Mutating an antibody against an Xre family transcriptional regulator

The target, an Xre family transcriptional regulator from Monoglobus pectinilyticus, possibly just one domain of it: MINKNNQQIIKTVLSEILLSKRKEYKLTQEAMAHKCHITCRSYVNLENAVSIPSTPTFINILIICDIDPGEFIKKLKNAGDYT

The starting antibody variable domains: VH: QVQLPESGPRLVKPSETLSLTCSVSGESINSGFVTWTWIRQHPGKGLEWIGNISYVLLSDYSPSLKTRLTISIDTSKNQFYLRLNSATAADTAVYYCARAARKYVYDEVPSYVFQVWGQGTTVTVSS VL: DIVMTQSPLSLPVTPGEPASISCRSSQSLLLSEDFNALDWYLQKPGQSPQLLIYLDSYRASGVPDRFSGSGSGTYFTLKISRVEAEDVGVYYCMQDFSVTDTFGQGTKVEIK

The target site is mostly helical, spanning Thr12 to Glu30, Val44 to Ala49 and Lys75 to Ala79, with a loop at Lys26 to Thr28. Numbering is sequential along each chain, rather than by an antibody scheme. All structures and binding effects here are computed, not measured. Each round is compared with the reference, the best design so far.

Problem 1. Heavy-chain Pro110 rests against target Leu19 and Glu47, and light-chain Ser98 against target Lys26. What happens with Pro110 to Trp and Ser98 to Ala?

Solution. The pair is predicted to be harmful. Both positions keep their packing and Trp110 hydrogen-bonds to target Asn48, but heavy-chain Phe33 and Asp107 lose backbone hydrogen bonds to target Glu16 and Asn48. The bulky ring may displace its neighbours, though this round cannot separate the mutations.

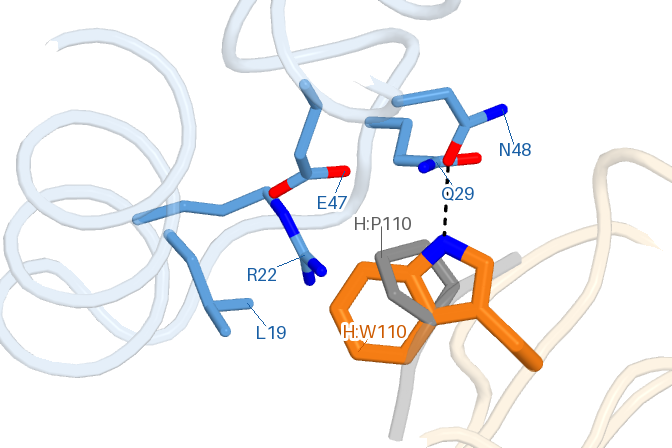
Heavy-chain Pro110 to Trp, old side chain gray and new orange, with target Leu19, Glu47 and Asn48 among the residues in blue. These views use one predicted model apiece and draw its polar contacts as dashes; the discussion ignores those that don't recur across predictions.

Problem 2. Heavy-chain Val56 only grazes target Val13, Glu16, Lys75 and Ala79. What does Val56 to Ile do?

Solution. The predicted effect is positive, and this becomes the reference. Ile56 packs against those same residues, and its backbone hydrogen-bonds to Lys75. The extra carbon probably fills a gap between target helices.

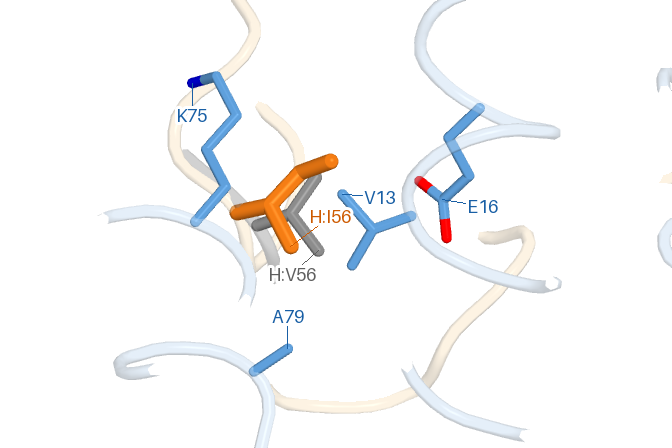
Heavy-chain Val56 to Ile, with target Val13, Glu16, Lys75 and Ala79.

Problem 3. Heavy-chain Ser111 has no lasting target contact. Does Ser111 to Asp matter?

Solution. It is predicted to be harmless but is not kept. Aspartate finds no partner on the target either.

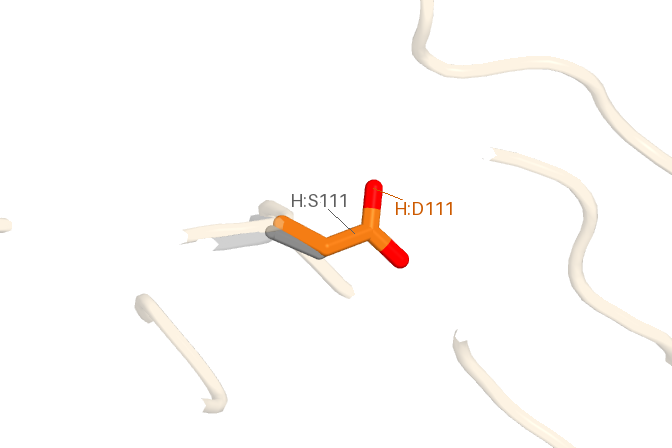
Heavy-chain Ser111 to Asp, with no target residue close enough to draw.

Problem 4. Light-chain Leu30 brushes target Thr28, while light-chain Ser98 meets target Lys26. How do Leu30 to Gln and Ser98 to Ala fare?

Solution. The predicted effect is neutral, so the reference stands. Both contacts persist, suggesting that neither depends much on side-chain polarity.

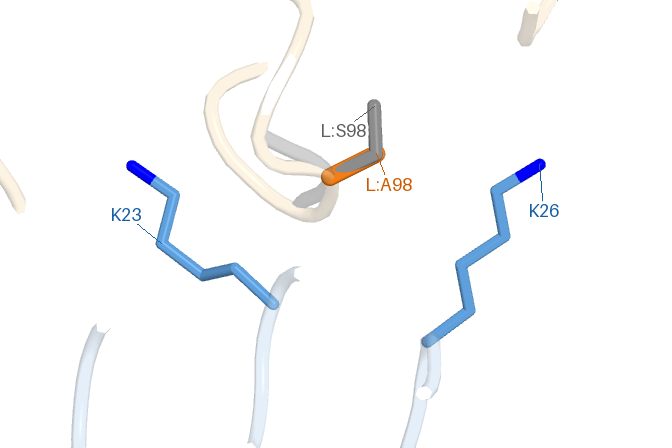
Light-chain Ser98 to Ala, with target Lys23 and Lys26.

Problem 5. The backbone of heavy-chain Asp107 hydrogen-bonds to target Asn48. What follows from Asp107 to Gly?

Solution. The mutation is predicted to be harmless and is set aside. Glycine hardly reaches Asn48, so that bond appears dispensable.

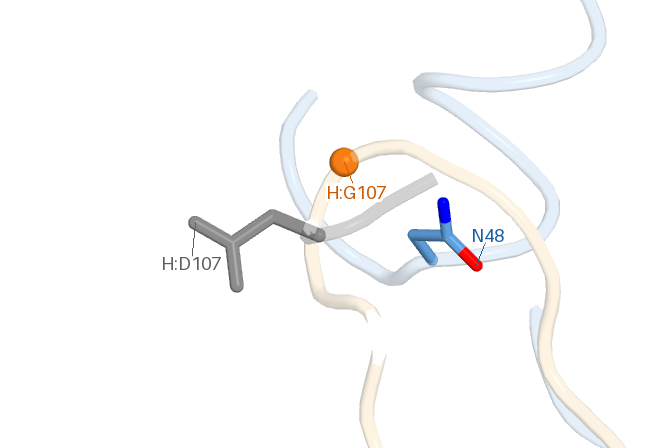
Heavy-chain Asp107 to Gly, with target Asn48.

Problem 6. Heavy-chain Asp60 skims target Ser20. In the reference, heavy-chain Glu108 forms a salt bridge with target Arg41, packs against Val44 and makes backbone hydrogen bonds to Gln29 and Asn48. What about Asp60 to His with Glu108 to Leu?

Solution. Together they are predicted to be harmless, leaving the reference unchanged. His60 hydrogen-bonds to Ser20, while Leu108 retains only the backbone bonds. Either gain offsets loss, or these side-chain contacts matter little.

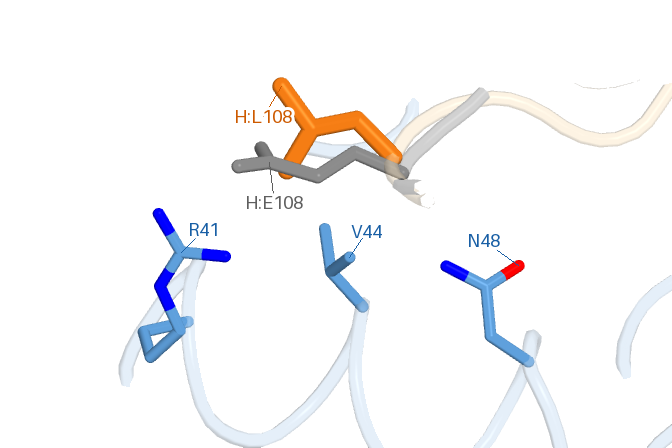
Heavy-chain Glu108 to Leu, with target Arg41, Val44 and Asn48.

Problem 7. Heavy-chain Leu57 lightly touches target Lys75, and light-chain Phe97 lies against target Lys26 and Leu27. What comes of Leu57 to Arg and Phe97 to Trp?

Solution. The predicted effect is strongly negative. Trp97 adds target Thr28 and Arg57 stays peripheral, but heavy-chain contacts rearrange: Arg102 gains a salt bridge to target Glu16, while Phe33 and Ile56 lose backbone bonds to target Glu16 and Lys75. A positive charge near Lys75 or the larger ring could be responsible.

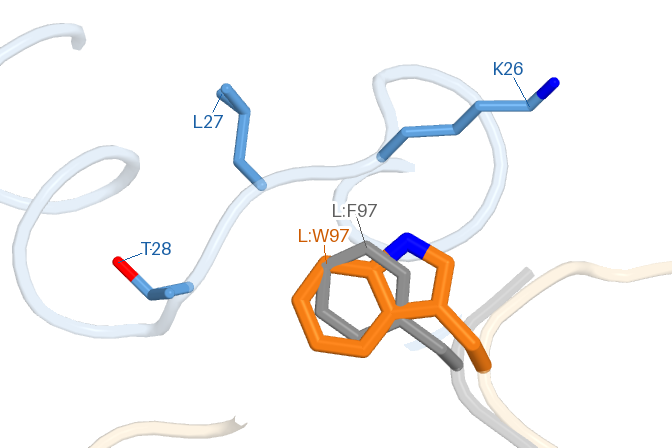
Light-chain Phe97 to Trp, with target Lys26, Leu27 and Thr28.

Problem 8. Heavy-chain Ser54 is barely in reach of target Glu16, and light-chain Asp96 forms a salt bridge with target Lys23. What do Ser54 to Ala and Asp96 to Pro do?

Solution. They are predicted to be harmful. Ala54 loses contact, Pro96 holds Lys23 by a backbone hydrogen bond instead, and heavy-chain Ile56 lets go of target Lys75. Losing the charge pair is a plausible cause, but neither mutation is isolated.

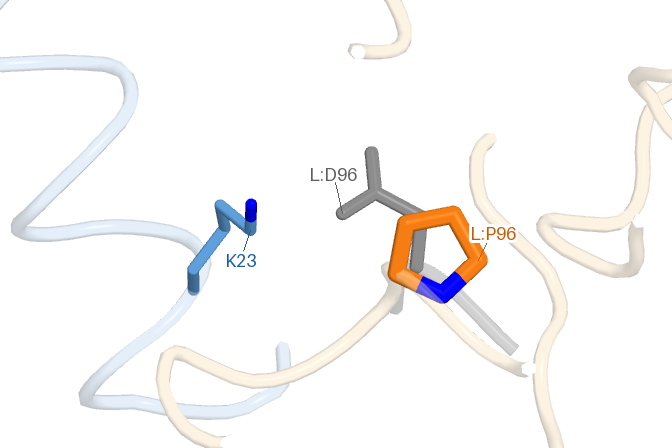
Light-chain Asp96 to Pro, with target Lys23.

Problem 9. Heavy-chain Tyr112 packs against target Leu19. What is the effect of Tyr112 to Pro?

Solution. This is predicted to be very harmful. Proline makes no stable target contact, heavy-chain Phe33 loses its packing against target Thr12 and Glu16, and heavy-chain Ile56 loses its bond to target Lys75. Removing the ring and constraining the backbone probably unsettles the wider interface.

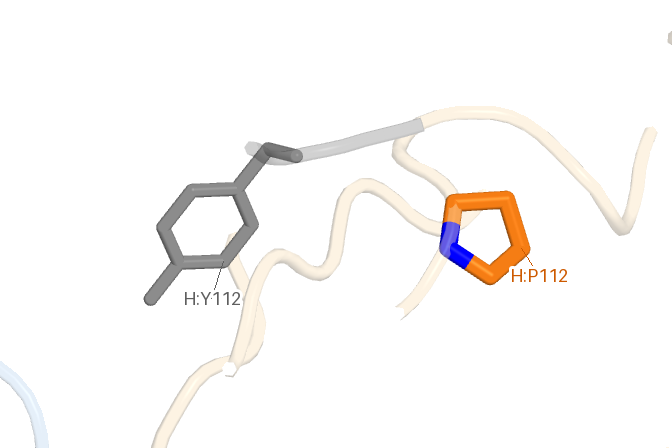
Heavy-chain Tyr112 to Pro, the old binder laid onto the new pose, with no target residue close enough to draw.

Problem 10. Heavy-chain Leu58 sits against target Glu16 and Ile17. How does Leu58 to Tyr compare?

Solution. Its predicted effect is negative. Tyrosine packs against target Ile17, Ser20 and Lys75 and hydrogen-bonds to Ser20, but leaves Glu16. Heavy-chain Ile56 again loses its bond to Lys75, so the ring may crowd this corner.

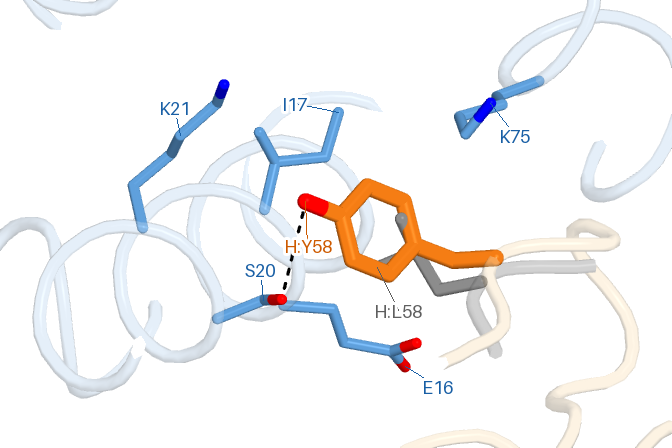
Heavy-chain Leu58 to Tyr, with target Glu16, Ile17, Ser20, Lys21 and Lys75.

Problem 11. Heavy-chain Glu108 contacts target Gln29, Arg41, Val44 and Asn48. Light-chain Leu31 hydrogen-bonds to target Gln29, backbone to backbone. What happens with Glu108 to Gln and Leu31 to Val?

Solution. The pair is predicted to be helpful and joins Ile56 in the new reference. Val31 keeps its bond and now packs against Gln29, while Gln108 retains only the backbone bond to Asn48. A closer fit at Gln29 may help, but the contacts do not fully explain the gain, and neither mutation can be credited alone.

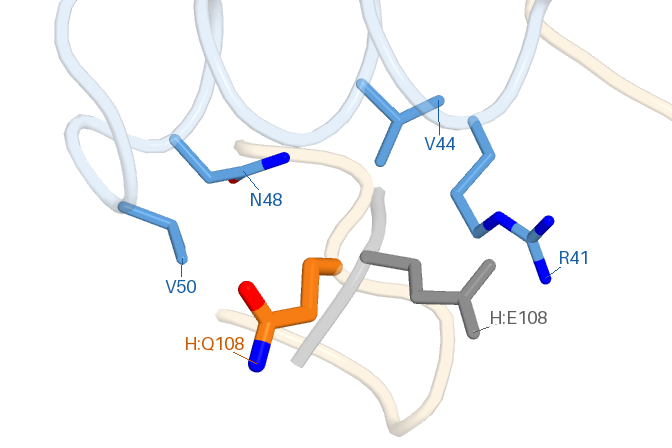
Heavy-chain Glu108 to Gln, with target Arg41, Val44, Asn48 and Val50.

Problem 12. Heavy-chain Tyr55 and Tyr104 lean on target Ala79 and Asn48, respectively. What results from Tyr55 to Asn and Tyr104 to Ile?

Solution. The predicted effect is neutral, and neither is kept. Asn55 just brushes target Glu16 and Ile104 has no lasting contact, so these rings seem to contribute little.

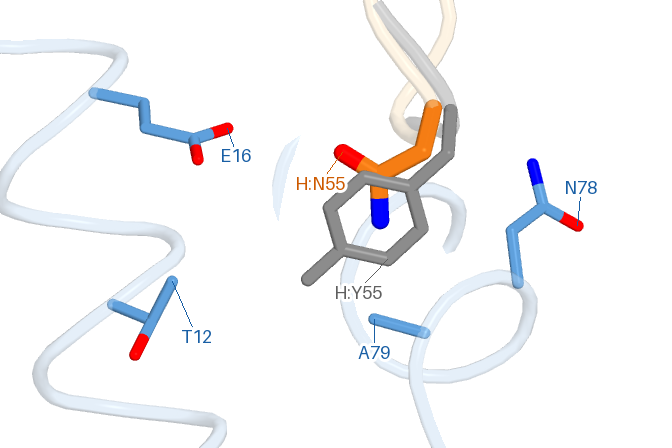
Heavy-chain Tyr55 to Asn, with target Thr12, Glu16, Asn78 and Ala79.

Problem 13. Light-chain Ser98 still touches target Lys26. What does Ser98 to Ala do alone?

Solution. It is predicted to be harmless, and the reference stays. Alanine preserves the packing, so the hydroxyl seems unnecessary. This points to heavy-chain Trp110 as the likelier problem in round 1, although the reference has since changed.

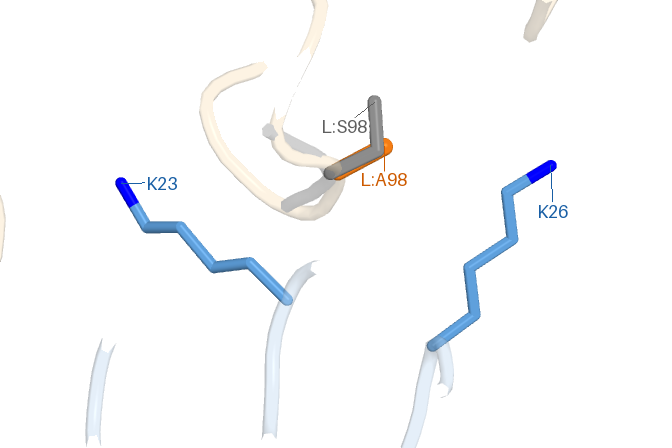
Light-chain Ser98 to Ala, with target Lys23 and Lys26.

Problem 14. Heavy-chain Ser111 remains without a target partner. How does Ser111 to Asp fare in the current reference?

Solution. Again the predicted effect is neutral and serine stays. Aspartate still makes no stable contact.

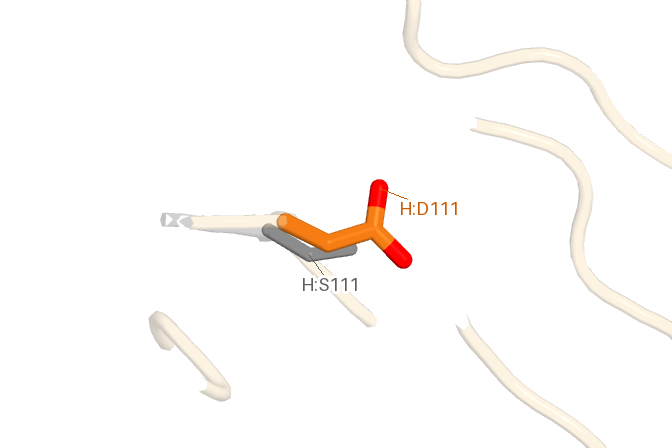
Heavy-chain Ser111 to Asp, with no target residue near enough to show.

Problem 15. Neither heavy-chain Ser111 nor light-chain Ala60 steadily touches the target. What about Ser111 to Asp with Ala60 to Phe?

Solution. The combination is predicted to be harmless and is not adopted. Neither new side chain engages the target, which probably explains why.

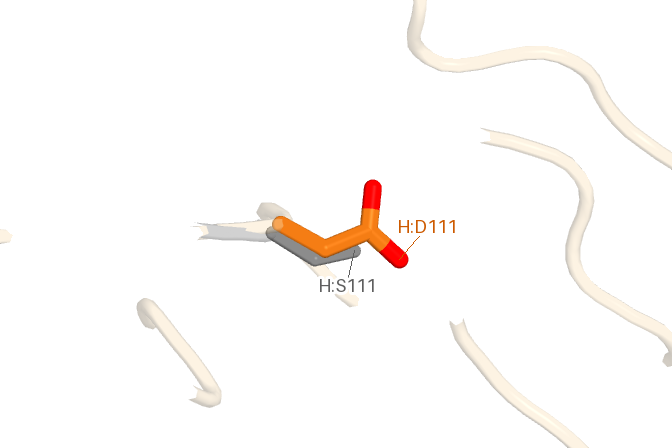
Heavy-chain Ser111 to Asp, with no target residue in drawing range.

The best design comes from round 11 and carries heavy-chain Val56 to Ile, heavy-chain Glu108 to Gln and light-chain Leu31 to Val. It is predicted to bind far better than the start, with a confidently modelled interface.

Its sequence: VH: QVQLPESGPRLVKPSETLSLTCSVSGESINSGFVTWTWIRQHPGKGLEWIGNISYILLSDYSPSLKTRLTISIDTSKNQFYLRLNSATAADTAVYYCARAARKYVYDQVPSYVFQVWGQGTTVTVSS VL: DIVMTQSPLSLPVTPGEPASISCRSSQSLLVSEDFNALDWYLQKPGQSPQLLIYLDSYRASGVPDRFSGSGSGTYFTLKISRVEAEDVGVYYCMQDFSVTDTFGQGTKVEIK

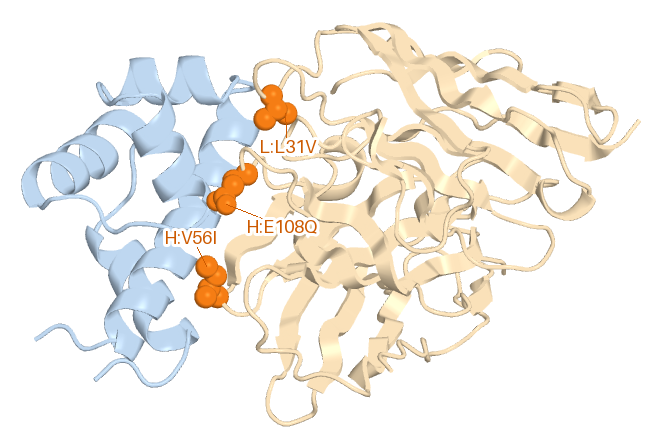
The final complex, target pale blue and binder pale orange, with side chains that differ from the start as orange spheres.

For this target, the predictions favor snug hydrophobic packing against the helices. On the heavy chain, that means isoleucine at 56 between target Val13 and Ala79, with leucine at 58 against target Ile17, and proline at 110 and tyrosine at 112 against target Leu19. Heavy-chain Phe33 and Arg102, never mutated, hold target Glu16 and Ser15. On the light chain, the favored design has aspartate at 96 opposite target Lys23, phenylalanine at 97 along the target loop, and valine at 31 against target Gln29, introduced together with uncharged glutamine at heavy-chain 108.

The predictions argue against tyrosine at heavy-chain 58 and proline at heavy-chain 112. Because they come from paired mutations, the warnings are less certain for heavy-chain Trp110, Arg57 and Ala54 and light-chain Trp97 and Pro96. Heavy-chain 55, 104, 107 and 111 and light-chain 30, 60 and 98 tolerate the replacements tried. Above all, the predictions favor preserving the backbone bond from heavy-chain Ile56 to target Lys75, which disappears in every later round predicted to be harmful.